The binder covers a mixed surface of helices, strands and loops on a RimI-like ribosomal protein S18 acetylase from Nocardiopsaceae. Hydrophobic side chains line part of this surface, and arginines and a lysine stand along its edges. Every structure and binding outcome described here comes from computation, not experiment.

The target sequence is: MTTVRPARSDDARAMSEIFHAAAAVGWAHFLPGGELAAEPLRPEVYAAALRAPEVTVFAAEHGGRVVGFAVTRESQDGDADRGVAELHMLYVHPDAWGGGAARLLMAQALAHFRSGGYAEATLWTAVDNHRPRAFYERHGWVPDGTRRSKTRFGVTFTELRYRTAP

The starting binder, a 78-residue miniprotein, is: DFLARALDVFEREARRRGLRSRRRIRIYDLDPDFRVVIAEFGDGRYLFFDSDGRPFYFRARGRSEQEILDLAYFYRLH

Predicted complex (target, then binder):
């Protein structure tokens, strides 16, 4: 059984491991796979985020292990007002894909945005991030026409912004 | 130019958020693709502007410089 709870400070290492594994599998078709795999774990980075007051984090557990997490915050986009939330991160360990953790994390994030009084929520994802884009679209997210560029490992790629009413 | 762009963005963002009395600005080269300008304001409020051209606002009262950099890195990862 997979359950979702607020993240705890001792989830930081699991979050780092999940992000690393998910990126190494999910992004290898548009970023250098060798460099993705060679990235160090950064538990202190996630620990800092877990203490940040503007960030709320949910963890998905299965069999007593953290298998996924979602990070929520208020949107920082230049065209956003106070009523816009952001789904900043949503990752599930590849070994747990298809087991329902992403769906439960999404439901928790959307419920959190509703209880916070947010009229809208946004997320950003790479154009080539096909599997997560399909997942977002199935959950009511729609591209809003806004694009931006990112550079990682010397590769520049385009992100799209998605939007929903939670 | 990178710093100049950051300062222009910080002026707009600080006005929008009611931030006053900018104390100092620091520039960090954290990775080959990650450069960040961090502007500190009073009472633990910060703006940063990264090499992708994106500004962020965060609060970090009572946190070490290393924790502030860890937060900047966190926002960079996604």
């Amino acid at each position: 059984m997979t359950t979702v709870r607020p993240a705890r400070s001792d989830d930081a290492r699991a979050m780092s491991e999940i992000f690393h594994a998910a990126a190494a599998v999910g992004w290898a078709h548009f970023l250098p796979g060798g460099e993705l795999a060679a990235e160090p774990l950064r538990p202190e980075v996630y620990a800092a985020a877990l203490r940040a007051p503007e960030v709320t984090v949910f963890a998905a557990e299965h069999g007593g292990r953290v298998v996924g997490f979602a990070v929520t915050r208020e949107s920082q986009d230049g065209d956003a007002d106070r009523g816009v939330a952001e789904l900043h991160m949503l990752y599930v360990h590849p070994d747990a894909w298809g087991g329902g953790a992403a769906r439960l994390l999404m439901a928790q994030a959307l419920a959190h945005f509703r209880s916070g009084g947010y009229a809208e929520a946004t997320l950003w994802t790479a154009v080539d991030n096909h599997r997560p884009r399909a997942f977002y679209e199935r959950h009511g997210w729609v591209p809003d026409g806004t694009r931006r560029s990112k550079t990682r490992f010397g590769v520049t790629f385009t992100e799209l912004r998605y939007r929903t009413a939670p | 130019d990178f710093l100049a762009r950051a300062l222009d963005v910080f002026e707009r963002e600080a006005r929008r958020r009611g931030l006053r009395s900018r104390r100092r600005i620091r520039i960090y080269d954290l990775d080959p693709d990650f450069r960040v300008v961090i502007a500190e304001f009073g009472d633990g409020r910060y703006l940063f502007f990264d090499s992708d051209g994106r500004p962020f606002y965060f609060r970090a009262r009572g946190r070490s410089e290393q924790e502030i950099l860890d937060l900047a890195y966190f926002y960079r990862l996604h």

The binder's second helix and tail place F74 and L77 against target residues including F19, Y46, V71 and M89. Its loop residues D33 and D52 meet the target's K150–G154 segment, while its fourth strand runs past target P53 and Q76. Each variant is compared with the reference, the best design up to that point. All substitutions are in the binder.

Predicted binding improves after F56A, in the fourth strand. The phenylalanine only grazes target R73 and Q76, and alanine still grazes Q76. Nearby, binder R59 gains packing and a salt bridge with target E54, although some hydrogen bonds elsewhere are lost. Removing an underused ring may let the strand settle more closely. This variant becomes the reference.

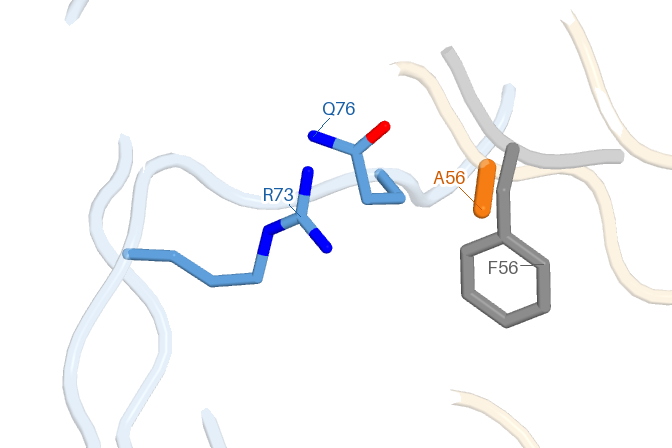
F56A beside target R73 and Q76, with the old side chain in gray, the new one in orange and target residues in blue. The close-ups each come from a single predicted structure, whose polar contacts are dashed; the discussion ignores those that don't recur across predictions.

The computed verdict on the loop substitution S51R is greatly reduced binding. The serine has no steady target contact, and the arginine merely brushes target T151. Binder R76 stops packing on target R152, and binder R59 loses its salt bridge. A long cation may be unwelcome beside this already basic segment.

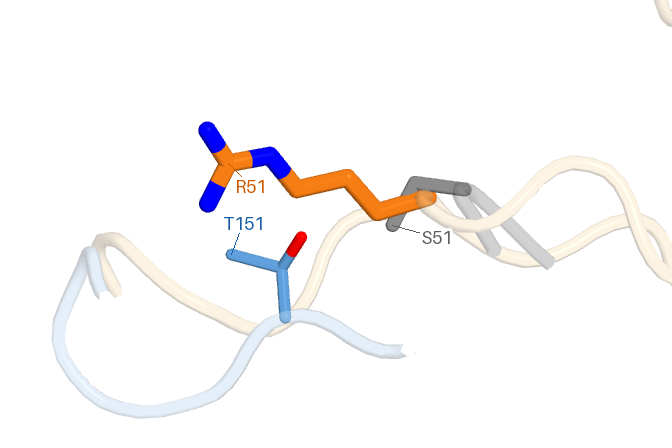
S51R beside target T151.

The model says R63Q with L71V weakens the interface. In its loop, binder R63 packs on target R51 and hydrogen-bonds to its backbone despite their like charges. Glutamine only skims target R51, A52 and P53. In the second helix, valine keeps the leucine's contact with target A48. Lost packing at position 63 is a plausible cause, but the substitutions are not separated.

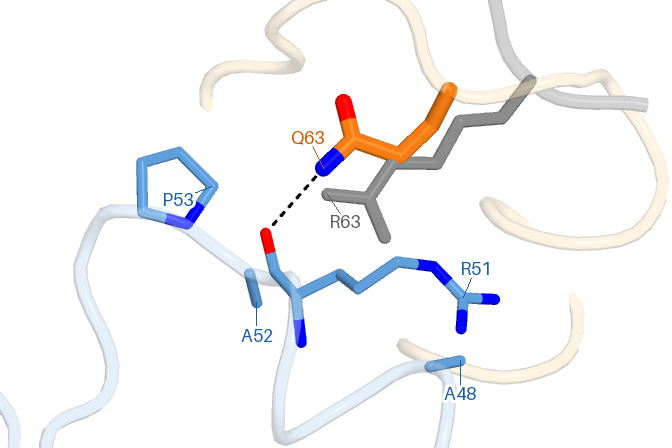
R63Q with target A48, R51, A52 and P53.

In the R76D variant, predicted binding is far weaker than in the reference. Binder R76, late in the second helix, packs against target R152. Aspartate keeps the backbone hydrogen bond and turns a repulsion into a salt bridge, but loses that packing. The long side chain is apparently worth more here than a complementary charge.

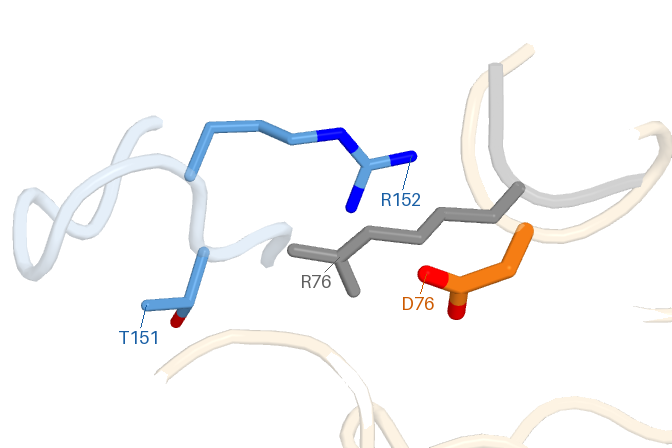
R76D with target T151 and R152.

Modelled binding deteriorates sharply after R12N, D33E, Y57F and R76M together. Position 12, in the first helix, gives up a faint contact with target G78. E33 shifts its packing from target T151 to R152 and F153. F57, in the fourth strand, loses packing on target E54 and a backbone hydrogen bond to target R73. M76 hardly reaches target R152, again suggesting a need for arginine, though any of the four may contribute.

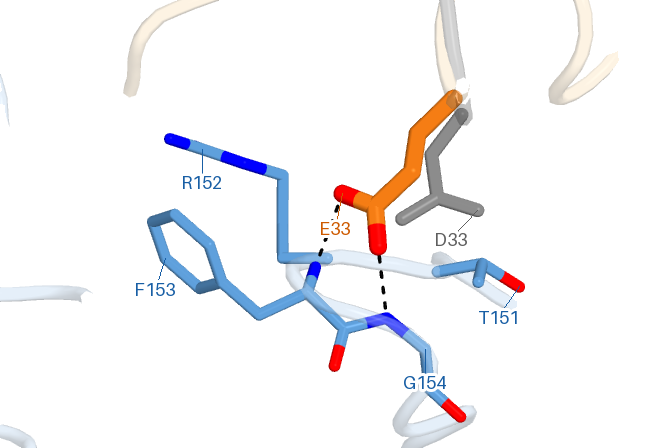
D33E with target T151, R152, F153 and G154.

For R76E with L77K, the prediction is much reduced binding. Glutamate, like aspartate, forms a salt bridge with target R152 but does not pack on it. Lysine abandons the leucine's hydrophobic contacts with target F19 and Y46 and brings a positive charge near target R152. Both losses could matter.

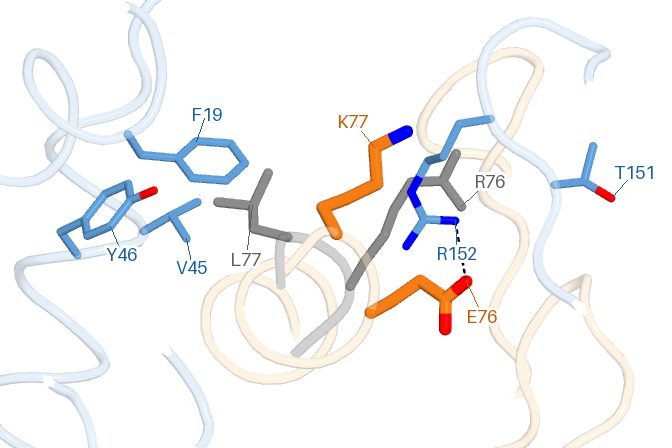
R76E and L77K with target F19, V45, Y46, T151 and R152.

According to the model, F74W with H78L greatly weakens the interface. Tryptophan keeps the phenylalanine's hydrophobic partners and adds target Y46 and V55. At the binder's C-terminus, leucine adds packing on target M89 and Y91 but lacks the histidine's hydrogen bond to target R148. The extra contacts do not explain the decline. The larger ring may crowd its site, or the terminus may need a polar side chain.

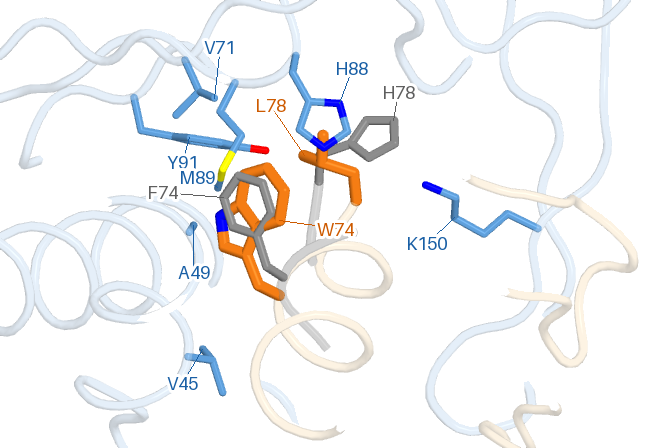
F74W and H78L with target V45, A49, V71, H88, M89, Y91 and K150.

With R17Q and D31W, binding is expected to be much weaker than in the reference. In the first helix, glutamine loses the arginine's hydrogen bond to target Q76. In the first strand, tryptophan packs on target R42, which the aspartate scarcely reaches. Binder R59 also loses its hold on target E54. The new aromatic contact seems insufficient to offset the disturbance.

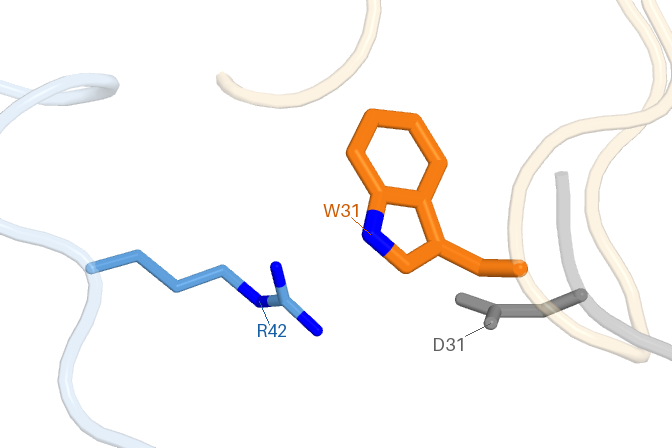
D31W beside target R42.

Predicted binding falls steeply after E13Y, F58D, R59E and L71Q, and the model cannot place this variant with confidence. In the reference, E13 grazes target G78, F58 packs on target A52 and R73, R59 pairs with target E54, and L71 rests on target A48. Making two hydrophobic positions polar and placing acids near target E54 could all be costly, but the new contacts are unknown.

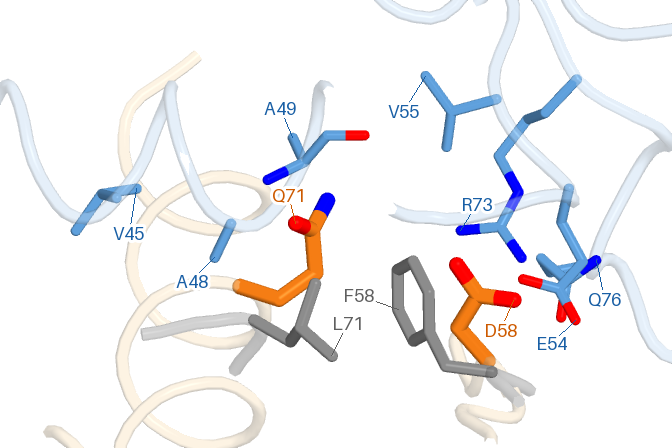
F58D and L71Q laid onto the earlier design's pose, with target V45, A48, A49, E54, V55, R73 and Q76.

The computed verdict on R54H is reduced binding. This fourth-strand arginine packs on target R148, close to the positive charges of target R148, K150 and R152. Histidine relieves the repulsion, hydrogen-bonds to R148 and packs on both R148 and K150. These local changes look favorable, so they do not account for the result, although binder R17 does lose its hydrogen bond to target Q76.

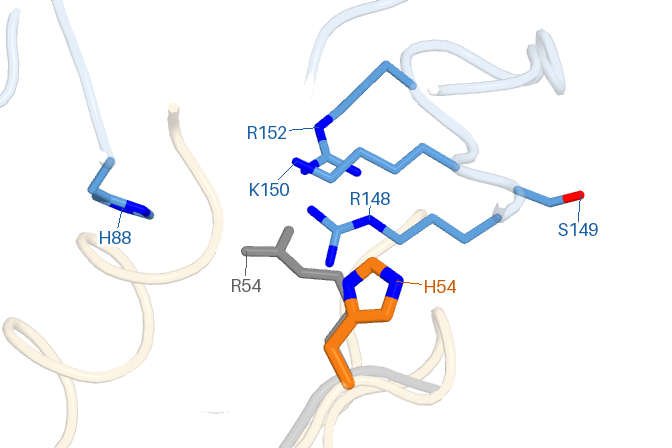
R54H with target H88, R148, S149, K150 and R152.

The model says Y57L loosens the interface. Leucine retains the backbone hydrogen bond to target Q76 but loses the one to target R73, along with the packing on target E54. The tyrosine may help position this strand against the target.

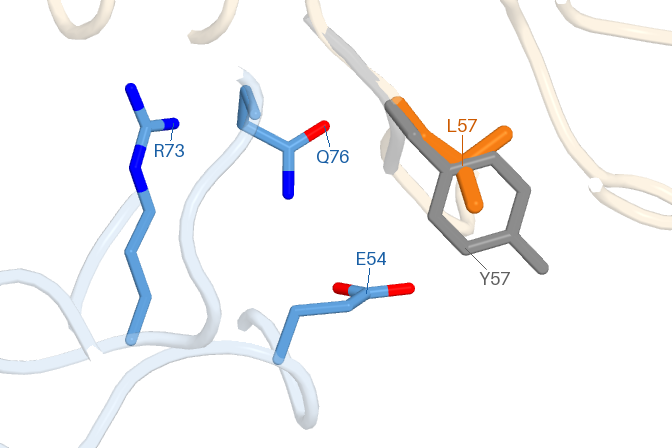
Y57L with target E54, R73 and Q76.

In the variant combining R16A, D52Y, D70L and L77I, predicted binding is far weaker. A16, in the first helix, loses a hydrogen bond to the backbone of target A80. Y52 packs on target K150 and T151 but forfeits the salt bridge with target R152. L70, in the second helix, moves from target E44 and V45 to A48. I77 keeps target Y46 but loses F19. With so many contacts surrendered, no single cause stands out.

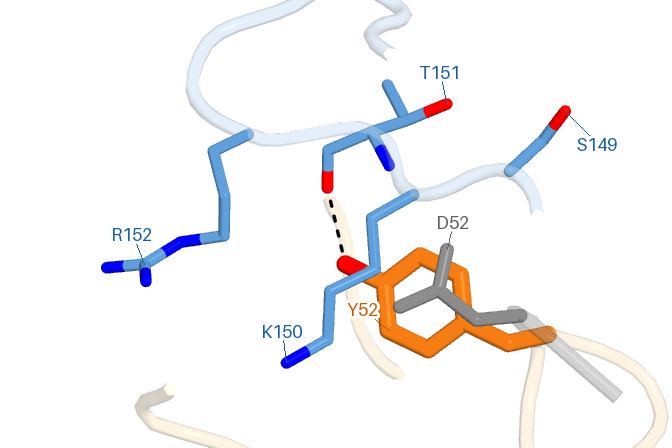
D52Y with target S149, K150, T151 and R152.

Modelled binding deteriorates markedly after Y57F alone. Phenylalanine loses the same contacts as leucine, and binder D33, D52 and R59 each lose a hydrogen bond involving backbone. Neither replacement has the tyrosine's hydroxyl, which suggests that this group matters, although no target contact is traced to it. This substitution could also explain much of the decline in the earlier variant that includes it.

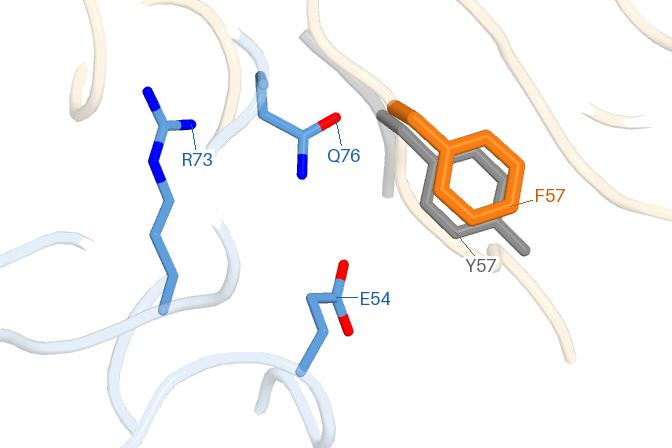
Y57F with target E54, R73 and Q76.

For D33E with R63F, the prediction is improved binding. The longer glutamate keeps the hydrogen bonds to the backbone of target F153 and G154, and packs on R152 and F153 in place of T151. Phenylalanine removes the repulsion with target R51 and packs on both R51 and A48. Unlike glutamine, it offers a broad surface there, which may help, though the credit cannot be divided. Both substitutions enter the reference.

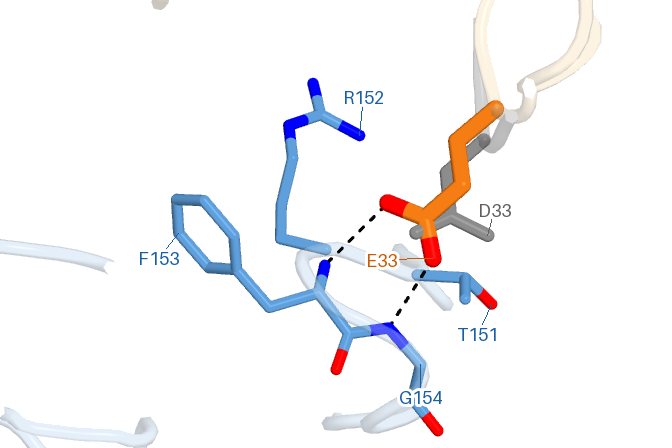
D33E with target T151, R152, F153 and G154.

The model says E33D, R54H, R59A and H78N together leave binding about the same. D33 returns to target T151, and H54 packs on target R148 and K150. A59 loses its packing and salt bridge but keeps the backbone hydrogen bond to target E54. N78 adds hydrogen bonds to target Y91 and the backbone of target H88. Gains and losses may cancel, and the reference is retained.

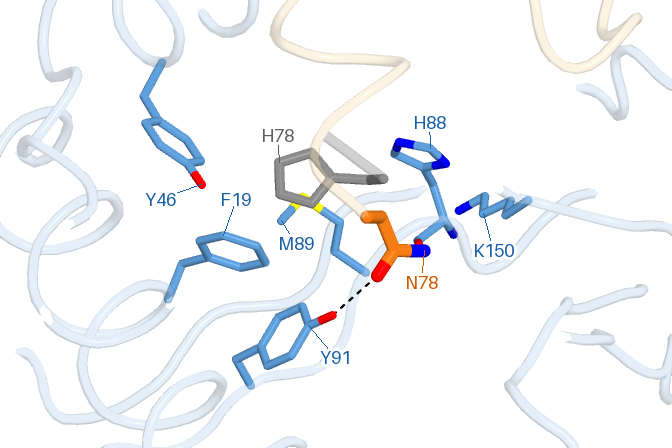
H78N with target F19, Y46, H88, M89, Y91 and K150.

With F58M, Y73R, Y75L and H78N, predicted binding is stronger than in the reference. M58 and L75 touch the target only lightly, where the aromatic rings pack on target A52 and R73 and on target H88, respectively. Binder R73 keeps the tyrosine's packing on target R42 and V45, despite its charge. N78 now hydrogen-bonds with target Y91, W124, K150 and E159, while binder F74 and L77 gain backbone hydrogen bonds to target H88. Smaller side chains may allow the tail to reseat, but no substitution is isolated. All four are carried forward.

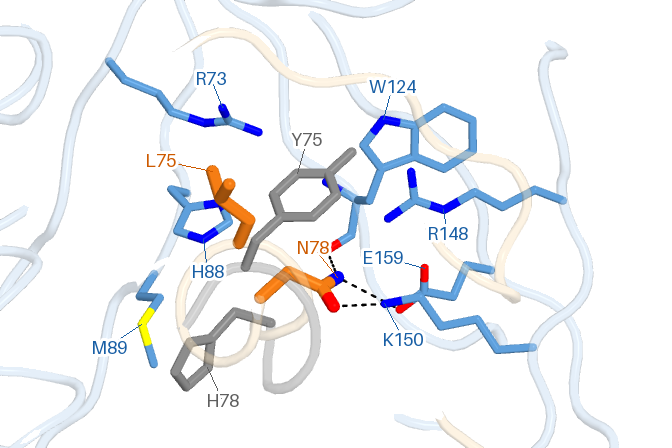
H78N and Y75L with target R73, H88, M89, W124, R148, K150 and E159.

Predicted binding remains comparable after A56N. Where alanine only grazes target R73 and Q76, asparagine hydrogen-bonds to the first and packs on the second. The added contacts bring no clear benefit, perhaps because burying a polar group has its own cost. Alanine stays in the reference.

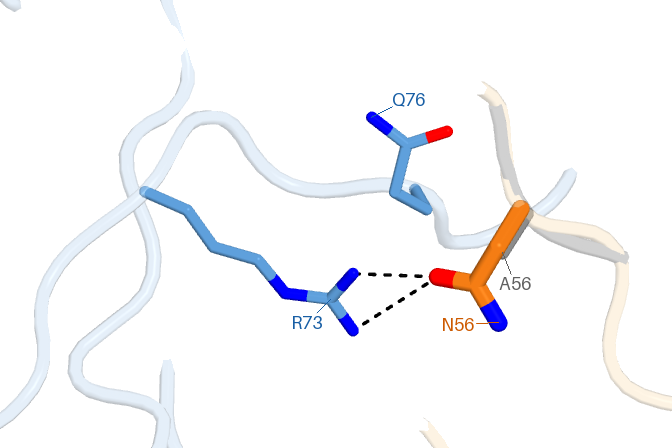
A56N with target R73 and Q76.

The best design overall carries D33E, F56A, F58M, R63F, Y73R, Y75L and H78N. It is predicted to bind far better than the starting design, and its interface is modelled with confidence.

Its sequence is: DFLARALDVFEREARRRGLRSRRRIRIYDLDPEFRVVIAEFGDGRYLFFDSDGRPAYMRARGFSEQEILDLARFLRLN

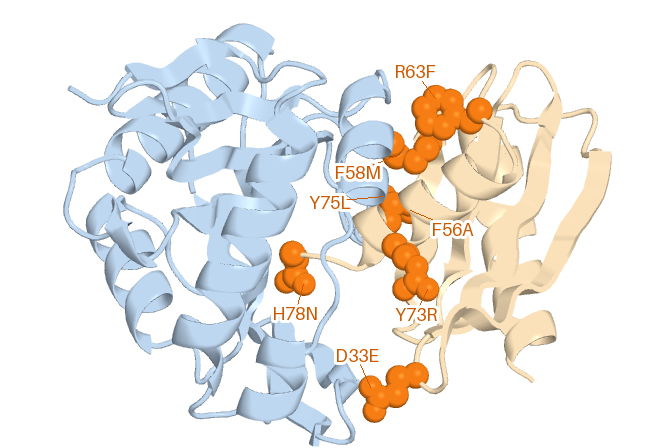
The final complex, with the target in pale blue, the binder in pale orange and side chains that differ from the start as orange spheres.

Against this target, the predictions favor a hydrophobic center with polar anchors around it. Binder F74 covers target A49, V55, V71 and H88, and binder L77 covers target F19, Y46 and M89. Beside the target's K150–G154 segment, the favored binder has acids at 33 and 52 and arginine at 76. Single substitutions also support tyrosine at 57, arginine at 54, serine over arginine at 51, and alanine or asparagine at 56. Phenylalanine at 63, against target A48 and R51, and a small polar residue at 78 are supported only in combination with other changes.

The predictions argue against replacing R76 with an acid to gain a salt bridge, removing the hydroxyl of Y57, and, less certainly, enlarging F74 or putting a charge at 77. On this surface, like charges can be tolerated where side chains pack together, and an extra contact does not by itself improve predicted binding.